# Editing a minibinder against a DUF2249 domain-containing protein

The target is a DUF2249 domain-containing protein from Gordonia.

Target sequence: MADIELDVREIPKPQRHPKIFGIFDDLSVGEALILVNDHDPIPLHGQFEDVRAGAYSWEYLVREPRDYRIRIGKTADVEPASPDAPAATHNPATAPESAQQLLGDN

Starting binder sequence: MSEKEKEEIKQILFEQVLANYEDYPEELSERELENAIERQVKYHIKNFGWKVSKRDLREIIRDVIRMVKAKLKRLSQ

Predicted complex (target, then binder):
């Protein structure tokens, strides 16, 4: 099993989420995507919880200002949501309070 | 904390918050936007391990909100 690395900093913003979910959905259970980004993708994390709950893992490998590397693993098979994925969009105001609450106190 | 350190923290937080908003722009009421910025600021301060007094935290939140609002207004013109 080899992790697939995706650096989204060079991908136009409207294409990022479709690309990320496309790679994730093609993974086998036990495989992972390594996301490279210059910020914490809080809305993306919420989208995974909304549409892939129970089937993904989220682990920060690097968590520094302007330097994030996140391992997003497939932990179970689920059927993908709609091919249109219209629910994949989140904003900072609705970024998952549940995910932030689940992260708990540091 | 020094004023220099505080201004650097504000800039980093501004970049993090703005980037998330630009990734997923959508219409927010002013209240919704301010609440989201406050949550993200506190989240990042905790995760980066920065030790910030309650007074400094309030100043940072206030200033990052102002910085984000000003940037979004310029982008809408």
């Amino acid at each position: 099993m080899a992790d697939i690395e995706l650096d989204v900093r060079e991908i136009p913003k409207p294409q990022r989420h479709p690309k990320i979910f496309g790679i994730f959905d093609d993974l086998s259970v036990g495989e992972a995507l390594i996301l490279v980004n210059d910020h914490d993708p809080i809305p993306l994390h919420g989208q995974f919880e909304d549409v892939r709950a129970g089937a993904y893992s989220w682990e920060y490998l690097v968590r520094e200002p302007r330097d994030y590397r996140i391992r997003i693993g497939k932990t179970a098979d689920v059927e993908p949501a709609s091919p249109d994925a219209p629910a994949a969009t989140h904003n900072p105001a609705t970024a998952p309070e549940s995910a932030q609450q689940l992260l708990g106190d540091n | 904390m020094s004023e220099k350190e505080k201004e650097e923290i504000k800039q980093i937080l501004f970049e993090q918050v703005l980037a998330n908003y630009e990734d997923y722009p959508e219409e927010l009421s002013e209240r919704e936007l301010e609440n989201a910025i406050e949550r993200q600021v506190k989240y990042h301060i905790k995760n980066f391990g920065w030790k910030v007094s309650k007074r400094d935290l309030r100043e940072i939140i206030r200033d990052v909100i102002r910085m984000v609002k000003a940037k979004l207004k310029r982008l809408s013109q």

Every structure and every effect on binding described here comes from computation, not from experiment.

Step 1. Glu15Ile, in the binder's first helix, makes predicted affinity fall sharply. Isoleucine lies against target Asp38 and Arg66 but cannot keep glutamate's salt bridge to the arginine. The pose shifts, and binder Gln16, Asn20 and Asp23 lose hydrogen bonds. The starting design remains the parent, the best design so far, on which the next edit is made.

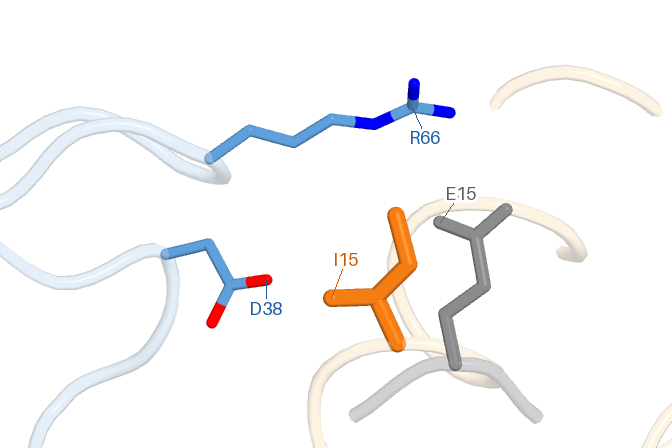
Glu15Ile with target Asp38 and Arg66, showing the old side chain in gray, the new one in orange and target residues in blue. Throughout, dashed lines are the polar contacts of just the one model drawn; the discussion ignores those that don't recur across predictions.

Step 2. With Glu26Val, in the loop after the first helix, computed binding goes up. Both side chains rest against target Asn91, so the contacts do not explain the gain. Val26 is carried forward in the new parent.

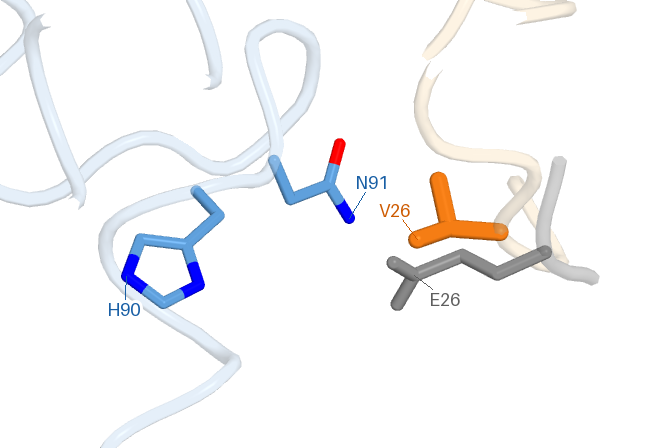
Glu26Val with target His90 and Asn91.

Step 3. His44Val and Lys46Arg, both in the second helix, give a design predicted to bind much more weakly. Histidine grazes target Asp40, Ile42 and Tyr68, whereas valine reaches only Ile42; the new arginine just brushes target Ala99 and Leu103. Binder Tyr43 also loses its hydrogen bond to target Asp40. This step cannot separate the edits, and neither is kept.

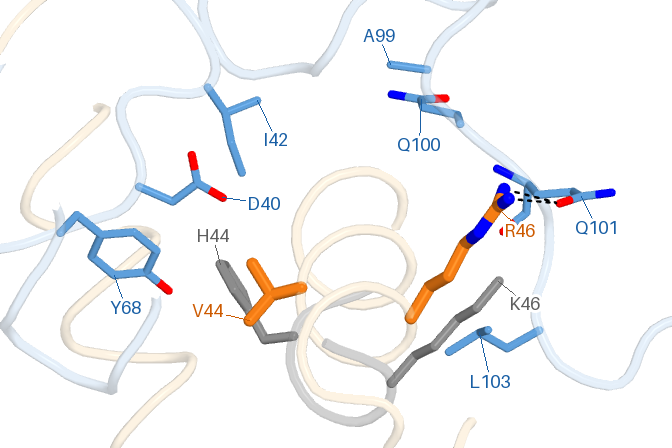
His44Val and Lys46Arg with target Asp40, Ile42, Tyr68, Ala99 and Leu103.

Step 4. Gln16Asn, in the first helix, lowers predicted affinity. Asparagine still sits against target His39 and hydrogen-bonds to the backbone of target Asp40, but the pose shifts. The shorter side chain may keep these contacts only by drawing the binder into a poorer position.

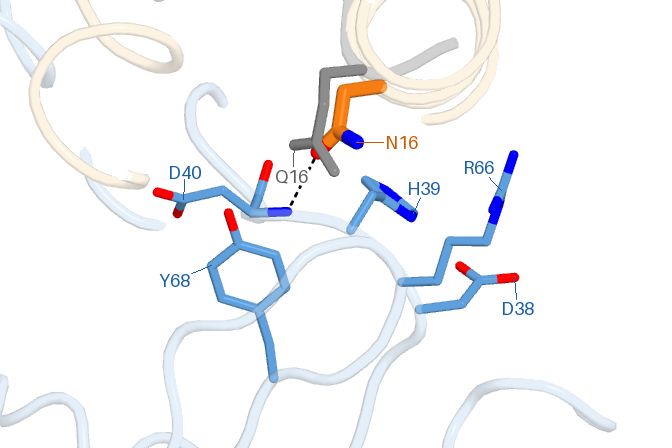
Gln16Asn with target Asp38, His39 and Asp40.

Step 5. Glu32Gln, in the second helix, leaves computed binding essentially unchanged. A glancing contact with target Ala93 gives way to one with Gly104. In a shifted pose, binder Arg39 and Gln40 gain hydrogen bonds to the target backbone at Gln101 and Leu102, while Gln40 leaves target Ile42. New hydrogen bonds need not bring a net gain, and the parent stays.

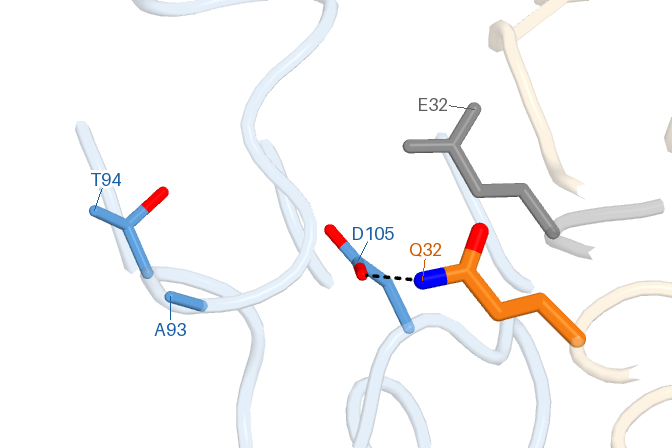
Glu32Gln with target Ala93, Thr94 and Asp105.

Step 6. Asn47Phe, in the second helix, makes the design less likely to bind, by the model. The ring meets target Arg63 as asparagine does, but neighbouring binder Phe48 loses contact with target Tyr68 as the pose moves. The extra bulk seems to disturb existing packing.

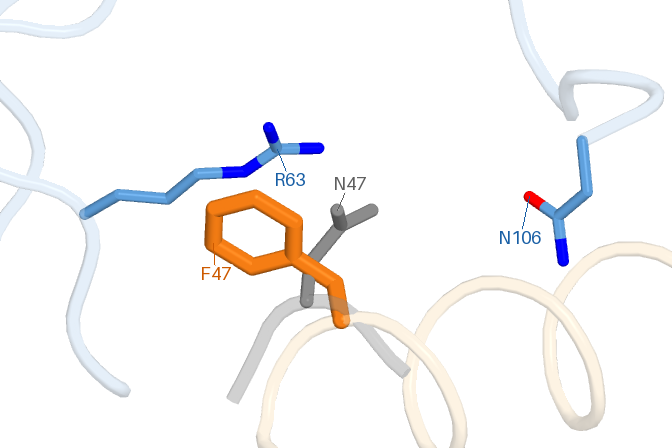
Asn47Phe with target Arg63 and Asn106.

Step 7. After Ile12Tyr, in the first helix, predicted affinity falls. Tyrosine keeps isoleucine's contact with target Pro65, reaches Arg66 and hydrogen-bonds to Tyr68. However, binder Phe48 again parts from target Tyr68, which suggests that the new contacts displace a more useful one.

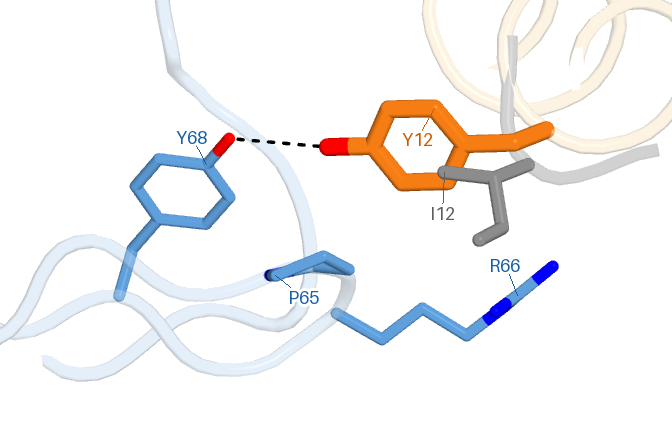
Ile12Tyr with target Pro65, Arg66 and Tyr68.

Step 8. Gln16His sends computed binding down. Histidine stays against target His39 but lacks glutamine's hydrogen bond to the backbone of target Asp40. A rigid ring probably cannot place its polar atoms where the flexible amide can.

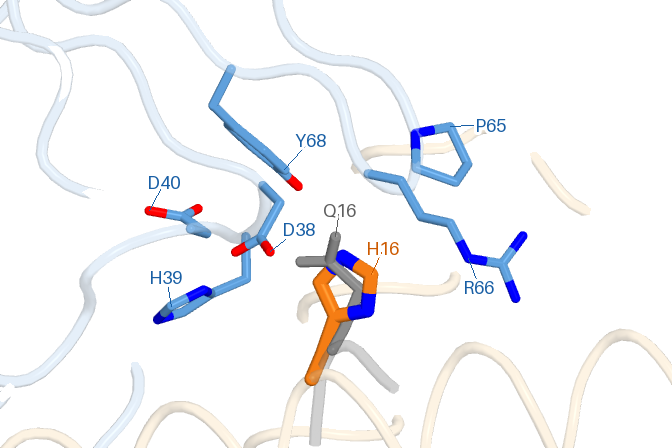
Gln16His with target His39, Asp40 and Tyr68.

Step 9. With Asn20Glu and Asp23Trp, both in the first helix, predicted affinity falls steeply. Glutamate gives up asparagine's hydrogen bonds to the target backbone at Asp40 and Ile42. Tryptophan spreads over target Ile20, His39, Pro41, Pro43 and Leu44 and still bonds to His39, but aspartate's salt bridge to target Lys13 is gone. For this pair of edits, broader packing apparently cannot replace specific polar contacts.

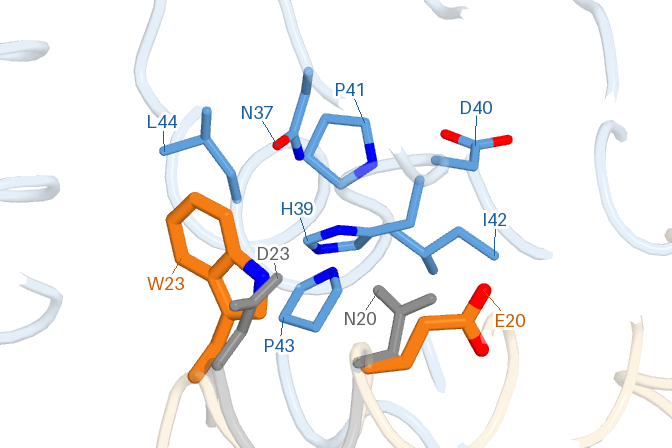
Asn20Glu and Asp23Trp with target His39, Asp40, Pro41, Ile42, Pro43 and Leu44.

Step 10. The Tyr43Phe variant, edited in the second helix, is predicted to bind more weakly. Tyrosine hydrogen-bonds to target Asp40, Tyr60 and Arg63, while phenylalanine retains only the packing against target Ile42. The side chains differ by a hydroxyl alone, so that group's bonds are the likely explanation.

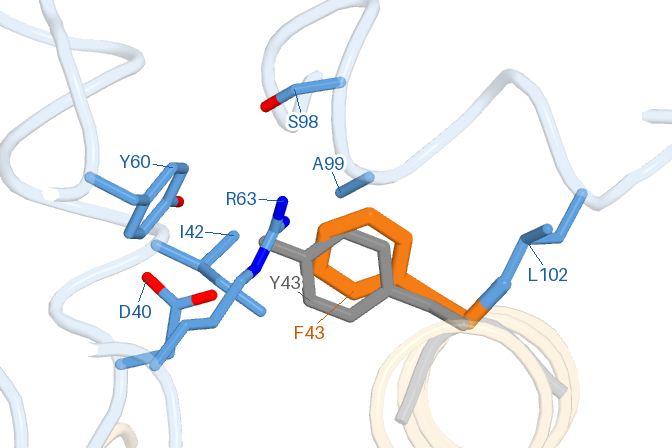
Tyr43Phe with target Asp40, Ile42, Tyr60 and Arg63.

Step 11. Glu15Leu and Glu22Thr, both in the first helix, together lower computed binding. Threonine adds a hydrogen bond to the existing contact with target Lys13, but leucine only skims target Arg66. The missing salt bridge is a plausible cause, as in step 1, although neither edit is tested alone.

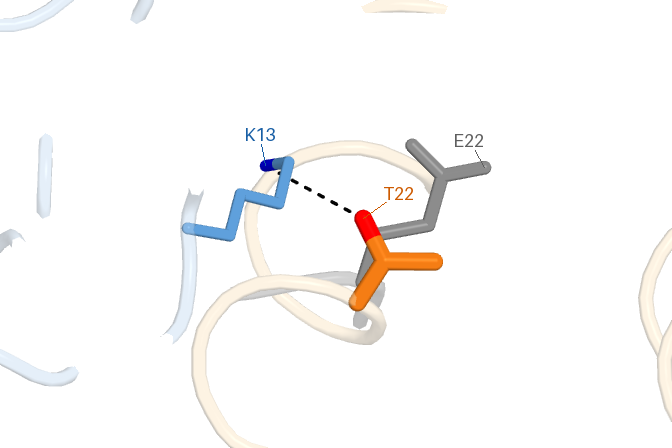
Glu22Thr with target Lys13.

Step 12. His44Asn leaves the design far less likely to bind, by the model. The parent's histidine has only light contact with target Asp40, Ile42 and Tyr68. The variant cannot be placed reliably on the target, so there are no new contacts to interpret.

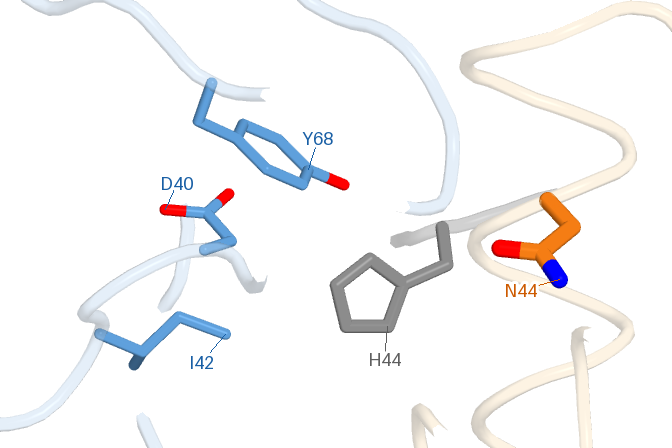
His44Asn with target Asp40, Ile42 and Tyr68.

Step 13. With Asn20Asp, predicted affinity falls. Contact with target Pro43 survives, but the hydrogen bonds to the target backbone at Asp40 and Ile42 do not. Aspartate has nearly the shape of asparagine, yet its charged side chain cannot donate a hydrogen bond, which probably matters here.

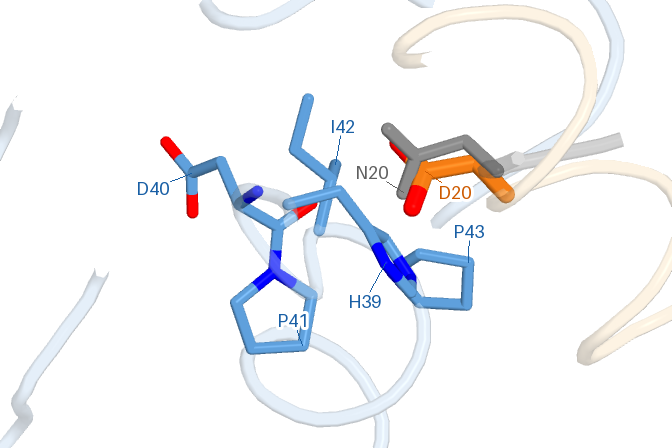
Asn20Asp with target Asp40, Ile42 and Pro43.

Step 14. Glu22Lys brings computed binding far down. Glutamate lies against target Lys13, whereas lysine hardly reaches it. Repulsion between positive charges is a reasonable inference, even though the parent has no salt bridge at this position.

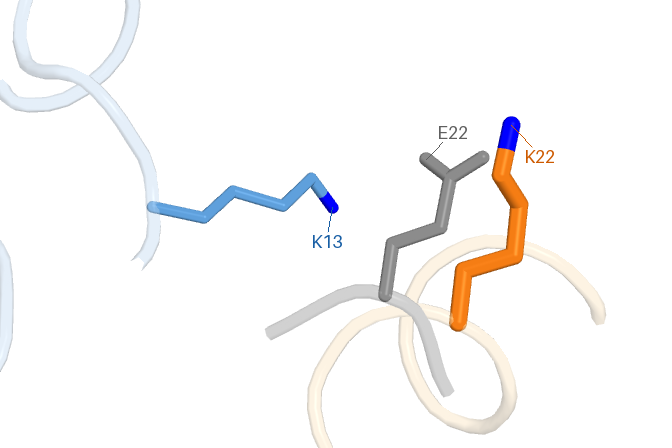
Glu22Lys with target Lys13.

Step 15. The His44Met variant is predicted to bind far more weakly. Methionine makes no lasting contact with the target, and binder Tyr43 loses its packing against target Asp40 and its hydrogen bond to target Tyr60. Despite its own faint contacts, histidine may help to position its neighbour.

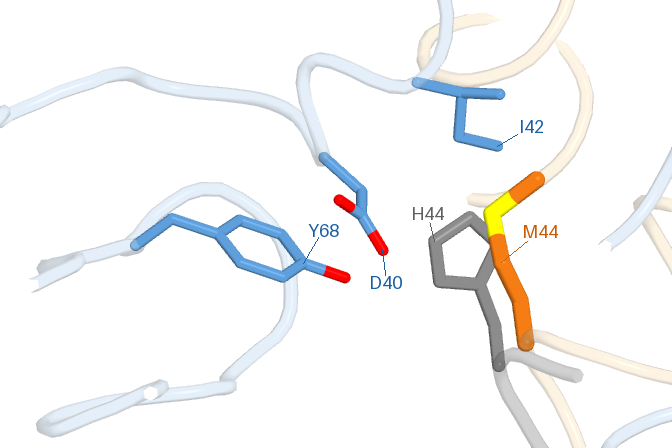
His44Met with target Asp40, Ile42 and Tyr68.

Step 16. Gln16Thr and Asn20Met together cause a large fall in predicted affinity. Threonine scarcely reaches target His39, methionine settles against target Ile42 and Pro92, and neither keeps the hydrogen bonds to the target backbone. The pose shifts and binder Tyr43 loses contacts, consistent with the first helix losing its anchorage.

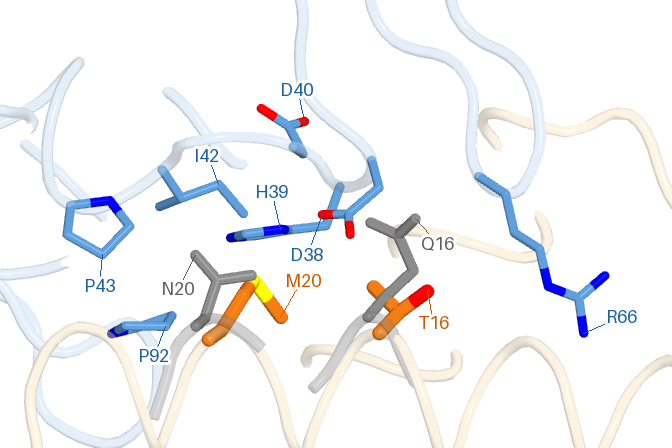
Gln16Thr and Asn20Met with target His39, Asp40, Ile42, Pro43 and Pro92.

Step 17. With Gln16Glu and Lys46Arg, predicted affinity rises. Glutamate has glutamine's reach, keeps its contacts with target His39 and the Asp40 backbone, and adds packing and a hydrogen bond to target Tyr68. Where lysine has no stable partner, arginine bonds to the backbone of target Leu103 and rests against Asn106. Either edit or both may be responsible, and both enter the new parent. Arginine's presence here also suggests that His44Val caused the loss in step 3.

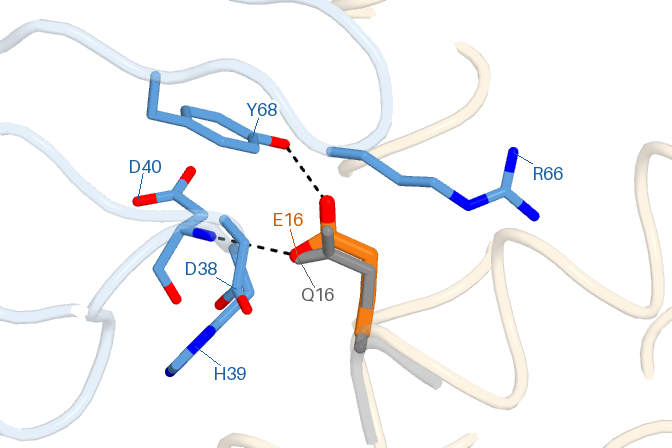
Gln16Glu with target His39, Asp40 and Tyr68.

Step 18. Asp23Pro and His44Tyr make the design much less likely to bind, by the model. Proline forfeits the salt bridge to target Lys13 and the hydrogen bond to target His39, and may distort the end of the helix. Tyrosine leans on target Asp40, and the pose shifts. Binder Glu22 now forms a salt bridge with target Lys13, evidently too little to compensate.

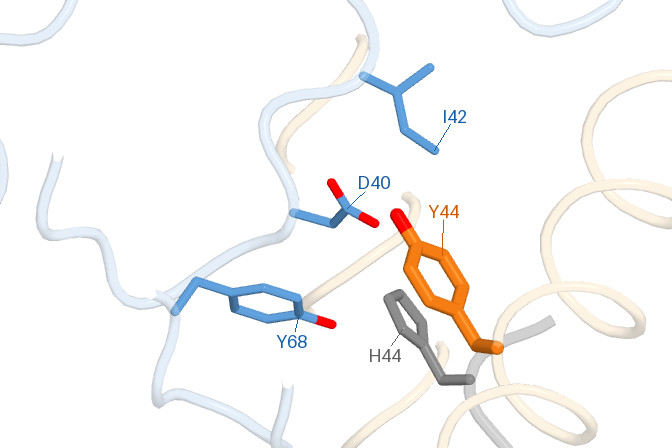
His44Tyr with target Asp40, Ile42 and Tyr68.

Step 19. When Asn20Asp is made in the parent carrying Glu16 and Arg46, computed binding goes down sharply. Aspartate bonds to target His39 in a shifted pose but again loses the backbone bonds to target Asp40 and Ile42. The loss is larger than in step 13, perhaps because binder Glu16 now puts another negative charge one helical turn away.

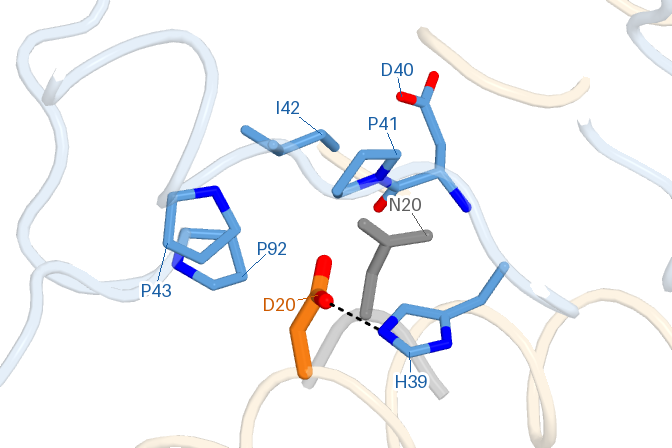
Asn20Asp with target His39, Asp40, Ile42 and Pro43.

The best design is the one from step 17, carrying Gln16Glu, Glu26Val and Lys46Arg. It is predicted to bind much more tightly than the starting design, and its interface is modelled with confidence.

Final binder sequence: MSEKEKEEIKQILFEEVLANYEDYPVELSERELENAIERQVKYHIRNFGWKVSKRDLREIIRDVIRMVKAKLKRLSQ

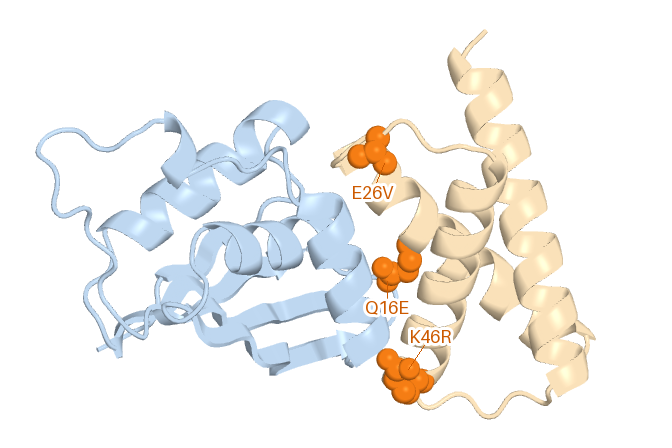
The final complex, with the target in pale blue, the binder in pale orange and the side chains that differ from the start as orange spheres.

Along the binder's first helix, the predictions favor polar side chains of well-matched length and charge. Glu15 pairs with target Arg66 and Asp23 with target Lys13, and binder position 22, beside that lysine, is best kept free of positive charge. Position 16 suits glutamate or glutamine, which reach the backbone of target Asp40. Position 20 favors asparagine, whose amide bonds to the target backbone at Asp40 and Ile42.

On the second helix, the predictions favor Tyr43 with its hydroxyl toward target Asp40 and Arg63, and His44 beside it, since every design lacking that histidine fares far worse. Binder Arg46, which reaches target Leu103, is favored in combination with Glu16. Binder Ile12 and Phe48 supply nonpolar packing around target Pro65, and Val26 helps in the loop for reasons the contacts do not reveal. The predictions argue against aromatic rings at binder positions 12 and 47, which separate Phe48 from target Tyr68, and against trading salt bridges or backbone hydrogen bonds for hydrophobic bulk.